A lysine stands out from a β-strand of the target, a MoaD/ThiS family protein from an Elusimicrobiota bacterium, placing a positive charge beside a hydrophobic patch and a serine-bearing loop. The binder is a nanobody modelled against this site. All structures and binding effects described here are computed, and none is measured.

Target sequence: MNYTIECEVFGALQKKIKKNKFTLKIKEGTTYEQLLTKSLKFSPEHSRHLTIISNSKSVGDFSEKIPNKANIKVLMAIGGG

Starting nanobody: QVQLQESGGGLVQAGGSLRLSCAASGSISSDVLRGWYRQAPGKQREFVAISFGRPTAYAGSVKGRFTISRDNAKNTVYLQMNSLEPEDTAVYYCNVDYSSREYWGQGTQVTVSA

Here is the predicted structure of the unmutated complex.
């Protein structure tokens, strides 16, 4: 079963991803880690420096499955602003 | 319900500085994504800066000149704008992404004269 999600990337991530905001179709059971590495093509090393906000809440465990119609925002997990 | 009130806009000469404030009504945790967007005449609203606790991101055109910060005790987010340019002229909107909803303020006008 295919899920549809909305993604938005911010800051320097916009240079790697041609679009700032876009829709993706993903298979049911896709994890946040798989979204980053397989759909968005971030390396595993780069992925551990990212913050994911899904439906207004941070994702602490990237092995969690993405719900259908999730609104996902991705930014660098750099402290200090 | 979240209500947002922006302040701090105005007219400033190029090279000057302004600090925008956005006070939120009600209790919002530190795990809330807060941001600033802007819309210049005839253009689409564009991202300026966001903060989710410690992580932040800036639009390339403002990085190094603008700083987003917050005061949790006052439930307020700020945008410090330095080295302002005429191209920064826009209505600046505060945004909060909370409880699966986006909330927007009414906007505050920033005008940078040459």
């Amino acid at each position: 079963m295919n899920y549809t999600i909305e993604c938005e990337v911010f800051g320097a991530l916009q240079k790697k991803i041609k679009k700032n905001k876009f829709t993706l179709k993903i298979k049911e059971g896709t994890t946040y880690e798989q979204l980053l590495t397989k759909s968005l093509k971030f390396s595993p090393e780069h992925s551990r420096h990212l913050t994911i906000i899904s439906n207004s809440k941070s994702v602490g465990d990237f092995s969690e499955k993405i719900p259908n119609k999730a609104n996902i925002k991705v930014l660098m997990a750099i402290g200090g602003g | 319900q979240v209500q947002l009130q922006e302040s701090g806009g105005g007219l400033v000469q190029a090279g000057g500085s302004l600090r925008l404030s956005c006070a939120a009504s009600g209790s919002i945790s530190s795990d809330v994504l807060r941001g600033w967007y802007r819309q210049a005449p005839g253009k689409q609203r564009e991202f300026v800066a966001i903060s989710f606790g410690r992580p932040t991101a800036y639009a390339g055109s403002v990085k190094g000149r603008f700083t987003i910060s917050r005061d949790n005790a006052k439930n307020t987010v700020y945008l410090q704008m330095n080295s302002l340019e005429p191209e920064d002229t826009a209505v600046y909107y505060c945004n909060v992404d909370y409880s699966s909803r986006e909330y927007w303020g009414q906007g505050t006008q920033v005008t940078v004269s040459a």

Numbering runs sequentially along each chain, not by an antibody scheme. The lysine, target Lys73, forms salt bridges with Asp97 and Glu102 in the binder's CDR3 loop. Binder Leu33 in CDR1, Phe47 in the framework and several CDR2 residues cover the patch around target Phe10, Ile53 and Leu75. This design is our first running best.

The first step changes binder Ser100 to Ile and Glu102 to Thr, both in CDR3. Ser100 makes a backbone hydrogen bond to target Ser56, while Glu102 pairs with target Lys73. Together the mutations are expected to reduce affinity. The model cannot place the variant reliably, and either the lost charge or the added bulk could be responsible. Neither mutation is kept.

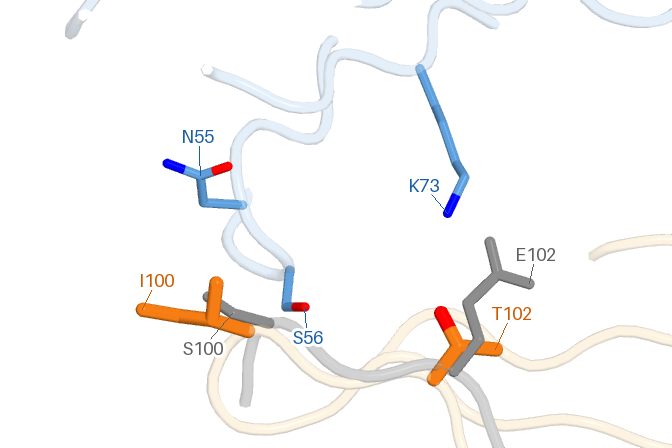
Ser100 to Ile and Glu102 to Thr, with old side chains gray, new ones orange, and target Asn55, Ser56 and Lys73 blue. In every panel, a dashed line is a polar contact in that particular model; the text follows the consensus of the predictions, so the two can differ.

Next, binder Tyr98 goes to Phe and Ser100 to Gly. Tyr98 only grazes target Ser56, the hydrogen-bond partner of Ser100. The pair is predicted to be harmless but no improvement, so the starting design stays. Both contacts persist, which makes sense because a backbone hydrogen bond needs no side chain.

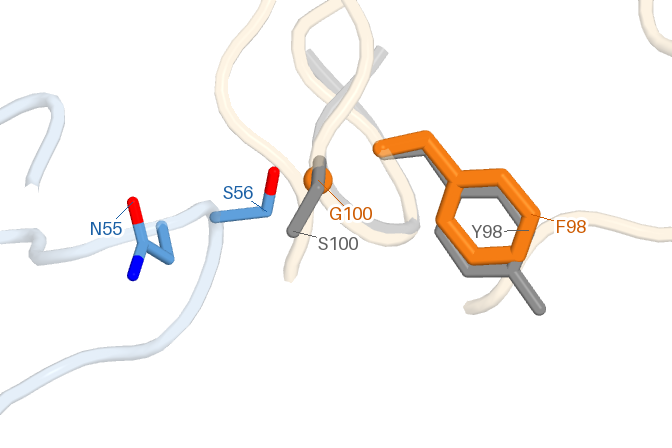
Tyr98 to Phe and Ser100 to Gly beside target Asn55 and Ser56.

In CDR1, Asp31 to Asn removes the charge from a binder residue that brushes target Ser56. Predicted affinity is about the same, and the mutation is not adopted. Asn31 has no lasting target contact, suggesting that this charge contributes little.

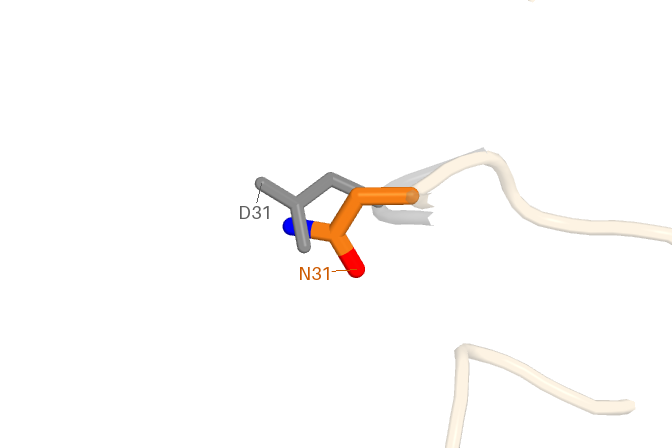
Asp31 to Asn, with no target residue near enough to draw.

The fourth step combines binder Ile50 to Phe with Asp97 to Glu. Ile50, in CDR2, rests on target Phe10 and Leu75, and Asp97 links target Ser56 and Lys73 by a hydrogen bond and a salt bridge. By the model, the variant is far less likely to bind. No dependable complex emerges. Each mutation keeps the chemical class but adds size, so a tight fit at either position may be the cause.

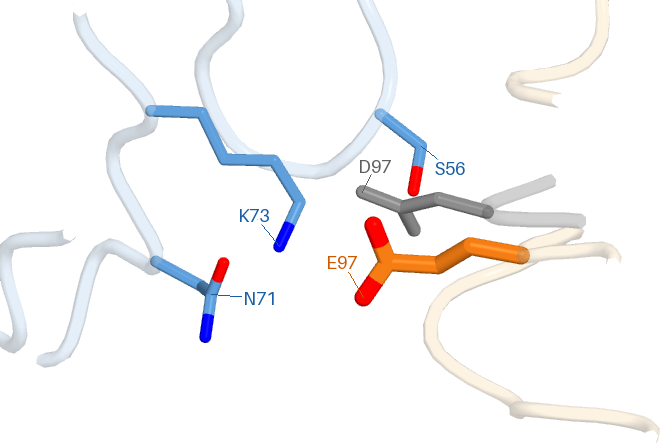
Asp97 to Glu among target Ser56, Asn71 and Lys73.

Now binder Pro55 goes to Ile and Ala57 to Asp in CDR2, with Ser99 to Arg in CDR3. Pro55 lies against target Thr51, Leu75 and Ala77, Ala57 sits on target Phe10, and Ser99 skims target Ser56. The combination is expected to enhance affinity and becomes the running best. Ile55 keeps the proline's partners, Asp57 lightly meets target Phe10, Gly11, Ala12 and Met76, and Arg99 still skims Ser56. Isoleucine may fit the hydrophobic surface better, but the contacts single out no mutation.

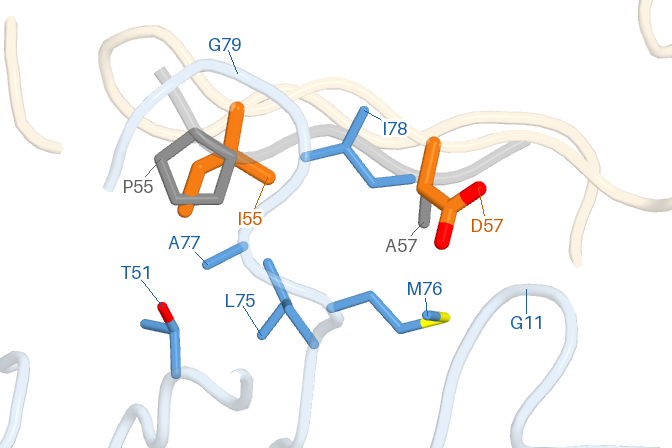
Pro55 to Ile and Ala57 to Asp near target Gly11, Thr51, Leu75, Met76 and Ala77.

On this new background come binder Ile50 to Glu and Phe52 to Trp. Ile50 covers target Phe10 and Leu75, and its CDR2 neighbour Phe52 spans target Thr51, Ile53, Ser58 and Leu75. The change is expected to hurt badly, and the binding geometry becomes uncertain. Burying a carboxylate against nonpolar groups is generally costly, though the larger indole might also crowd the patch.

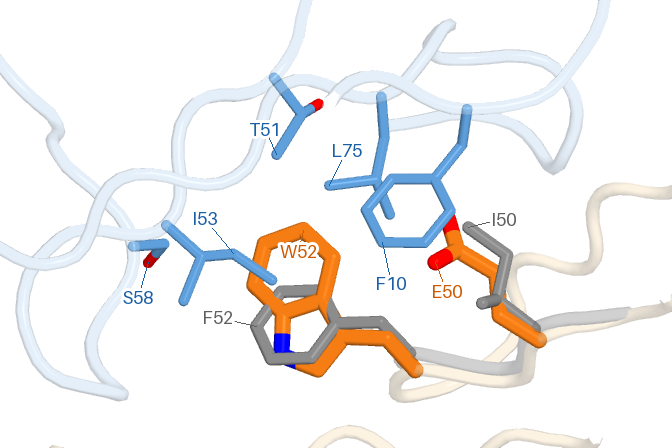
Ile50 to Glu and Phe52 to Trp, overlaid on the earlier design's pose, with target Phe10, Thr51, Ile53, Ser58 and Leu75.

Binder Ser100 to Leu is tried alone. In the running best, this serine hydrogen-bonds to the backbone of target Asn55 and keeps its backbone bond to target Ser56. Leucine is predicted to be very harmful, leaving no trustworthy placement. Since glycine is tolerated here and the isoleucine variant also fares poorly, bulky hydrophobic groups probably do not fit against this polar loop.

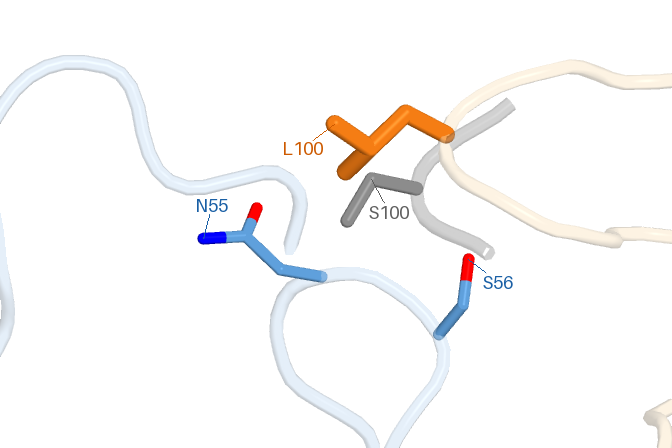
Ser100 to Leu next to target Asn55 and Ser56.

The eighth step takes binder Ile50 to Met, Asp57 to Met and Asp97 to Tyr. Ile50 sits on target Phe10 and Leu75, Asp57 lies lightly around target Gly11, and Asp97 holds target Ser56 and Lys73. These mutations are expected to reduce affinity sharply. With no reliable structure, we can only suspect the exchange of a salt bridge for a bulky ring, and the methionines may contribute too.

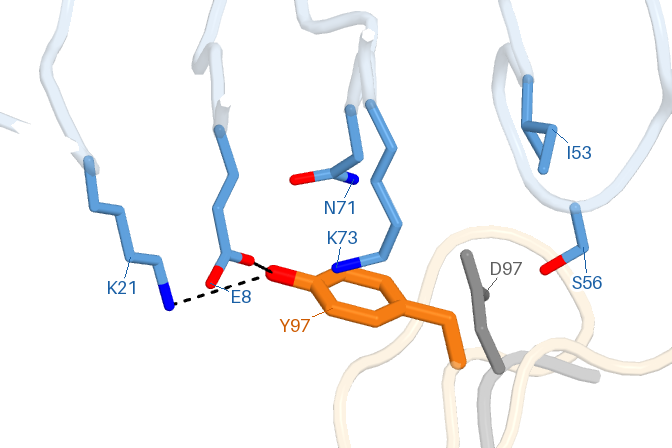
Asp97 to Tyr with target Glu8, Lys21, Ile53, Ser56, Asn71 and Lys73.

Binder Glu102 to Pro replaces an acid that pairs with target Lys73 but also lies near the like-charged target Glu8. The model makes this variant less likely to bind. Pro102 keeps no steady hold on the target. The salt bridge seems worth more than relief from repulsion, although proline may also strain the loop.

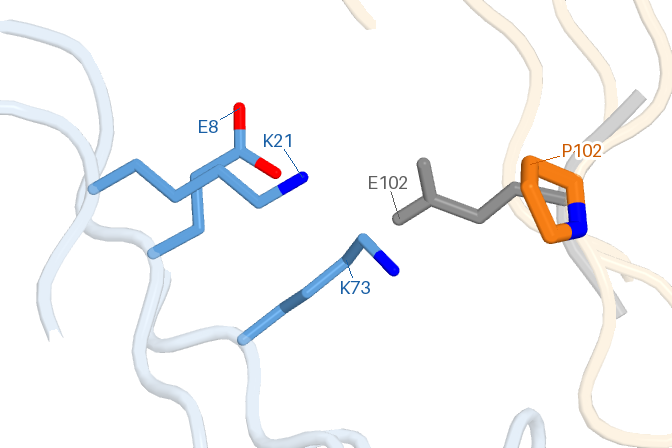
Glu102 to Pro near target Glu8, Lys21 and Lys73.

Another step changes binder Phe52 to Gln, Asp57 to Tyr and Arg99 to Tyr. Phe52 lies across target Ile53 and its neighbours, whereas Asp57 and Arg99 make only glancing contacts, near target Gly11 and Ser56 respectively. The set is predicted to be strongly harmful, and no convincing complex results. Losing the aromatic ring is a plausible cause, as it is the most engaged of the replaced groups.

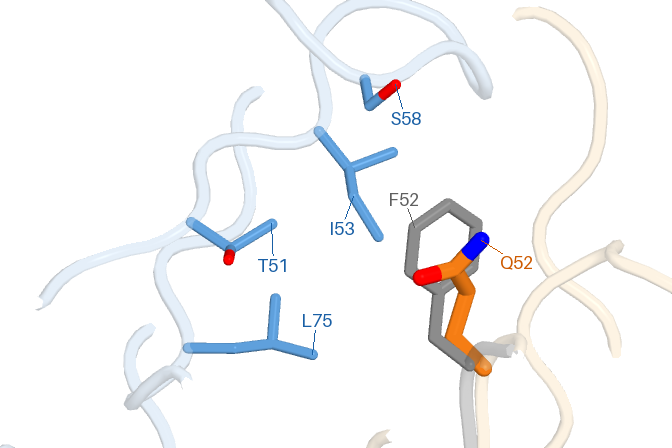
Phe52 to Gln, overlaid on the earlier design's pose, with target Thr51, Ile53, Ser58 and Leu75.

Binder Phe52 to Leu then comes with Asp97 to Leu and Tyr98 to Glu. These replace the ring over target Ile53, an acid on target Lys73 and a faint contact with target Ser56. This is expected to hurt greatly. The model settles on no clear arrangement, but leucine at 97 can form neither the salt bridge nor a side-chain hydrogen bond, and at 52 it may cover too little surface.

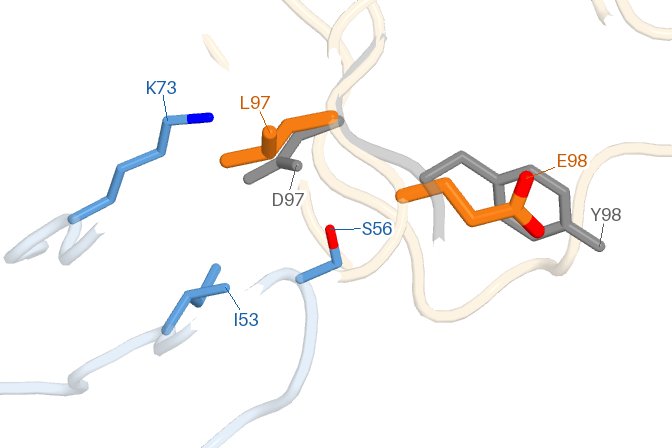
Asp97 to Leu and Tyr98 to Glu, overlaid on the earlier design's pose, with target Ile53, Ser56 and Lys73.

The twelfth step takes binder Phe52 to Lys, Tyr58 to Arg and Arg99 to Ser. Phe52 covers the patch as before, Tyr58 in CDR2 just reaches target Gly11, and Arg99 grazes target Ser56. The variant is much less likely to bind, by the model. Lys52 lies on target Ile53 and hydrogen-bonds to target Ser58 but gives up Thr51 and Leu75, while Arg58 and Ser99 keep their light contacts. That points to lost hydrophobic packing, without isolating it.

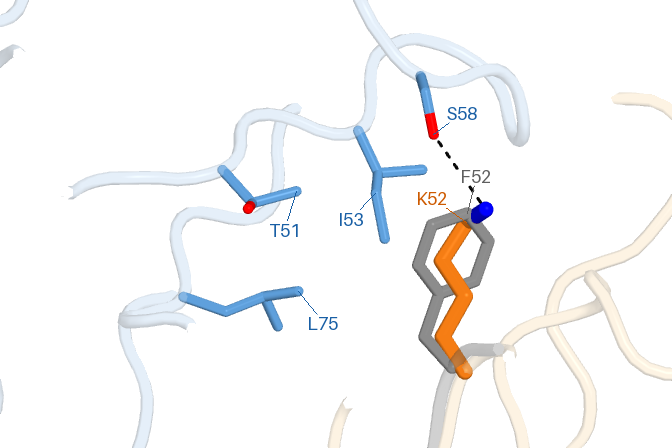
Phe52 to Lys against target Thr51, Ile53, Ser58 and Leu75.

Binder Glu102 to Asp shortens the acid that sits near target Lys73 and Glu8. The mutation is expected to help, and it joins the running best. Asp102 keeps the salt bridge and, in this structure, is no longer close to Glu8. The shorter side chain may balance attraction and repulsion better, or lose less freedom on binding.

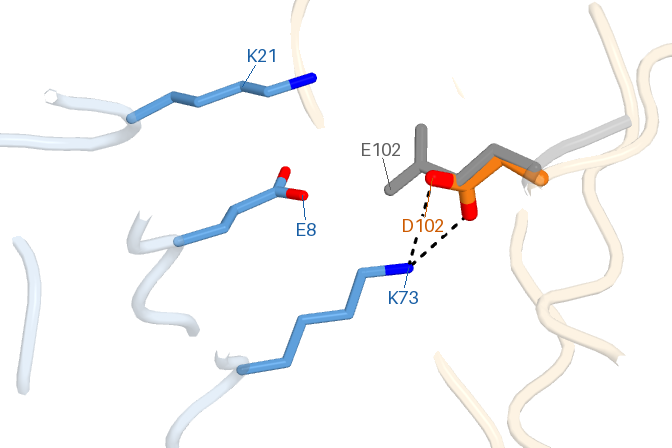
Glu102 to Asp near target Glu8, Lys21 and Lys73.

Next are binder Val32 to Asn, in CDR1, and Ser100 to Gly. Val32 has no stable target contact, and Ser100 bonds to target Asn55 and Ser56. The pair is predicted to be helpful and is carried forward. Asn32 lightly touches Ser56, and Gly100 makes backbone hydrogen bonds to target Ser56 and Asn71. Elsewhere, binder Leu33 gains target Phe10 while binder Ile55 loses target Ala77. Glycine may let CDR3 settle closer, but it brings no gain in the second step, so Asn32 or the changed background may matter.

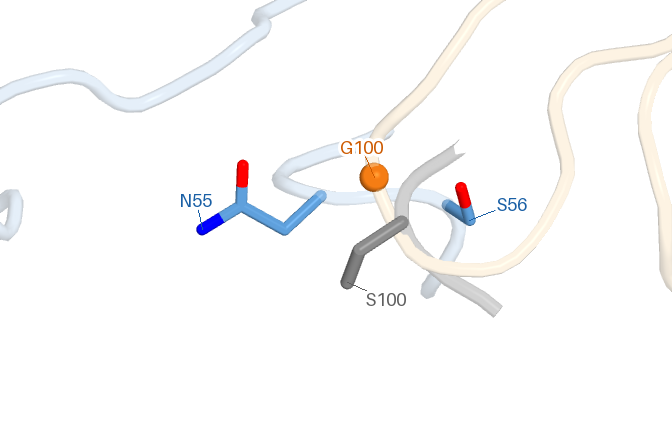
Ser100 to Gly beside target Asn55 and Ser56.

Binder Asn32 to Met then alters the residue at the edge of target Ser56. It is expected to reduce affinity by a large margin. Met32 finds no steady partner, binder Leu33 leaves target Phe10, and framework Tyr37 no longer rests against target Glu8. Position 32 thus appears to act indirectly, by influencing how other binder residues sit.

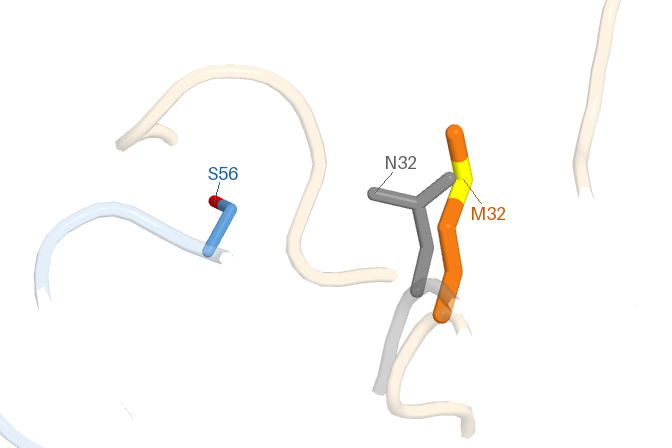
Asn32 to Met near target Ser56.

Binder Asp57 to Ala and Arg99 to Ser restore two starting residues. Asp57 brushes target Phe10, Gly11 and Met76, and Arg99 now has a backbone hydrogen bond to target Ser56. The reversal is expected to hurt. Ser99 keeps that bond, Ala57 grazes only Gly11, binder Leu33 shifts from target Phe10 to Leu75, and binder Tyr37 loses its packing against target Glu8. Asp57, Arg99 or both may help to seat the binder.

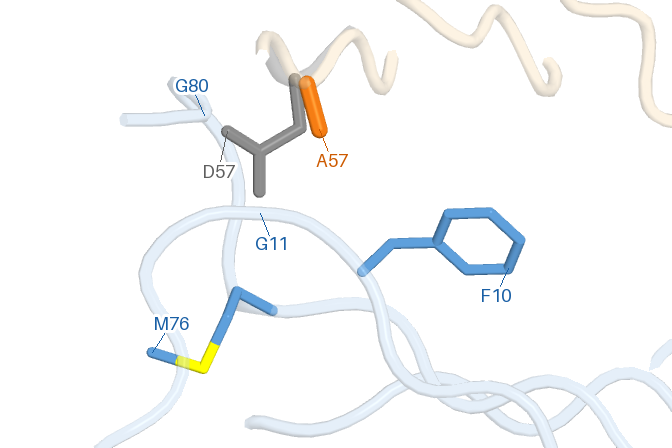
Asp57 to Ala with target Phe10, Gly11, Met76 and Gly80.

The best design overall comes from the fourteenth step and carries Val32 to Asn, Pro55 to Ile, Ala57 to Asp, Ser99 to Arg, Ser100 to Gly and Glu102 to Asp. By the model it is far more likely to bind than the start, although its interface is predicted with only moderate confidence.

Final nanobody: QVQLQESGGGLVQAGGSLRLSCAASGSISSDNLRGWYRQAPGKQREFVAISFGRITDYAGSVKGRFTISRDNAKNTVYLQMNSLEPEDTAVYYCNVDYRGRDYWGQGTQVTVSA

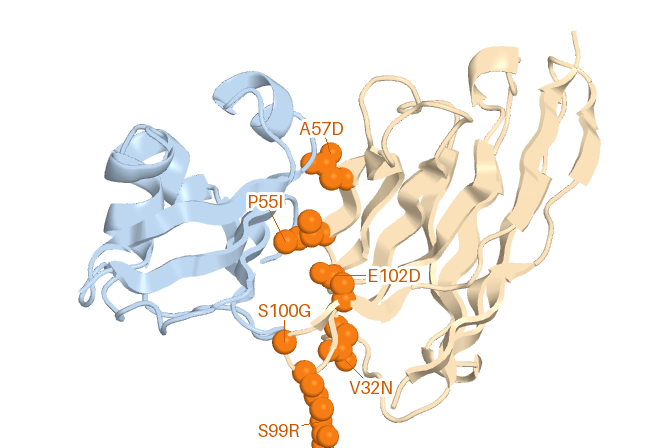
The final complex, with the target pale blue, the binder pale orange, and side chains that differ from the start as orange spheres.

For this target, the predictions favor a hydrophobic face next to short acids. Binder Leu33, Phe47, Ile50, Phe52 and Ile55 cover target Phe10, Thr51, Ile53 and Leu75, and binder Tyr37 hydrogen-bonds to target Glu8. Aspartates at binder positions 97 and 102 hold target Lys73. In the final complex Asp102 also reaches target Lys21 and is again near Glu8, so escaping that repulsion seems not to be essential.

The predictions also favor a small residue at binder position 100, where the CDR3 backbone bonds to target Ser56 and Asn71, along with asparagine at 32 and the combination of Asp57 and Arg99. They disfavor bulky hydrophobic groups at 100, methionine at 32 and loss of the acid at 102. Every variant that replaces binder Ile50, Phe52 or Asp97 is predicted to bind far worse, though always alongside other mutations, so these residues are best left in place.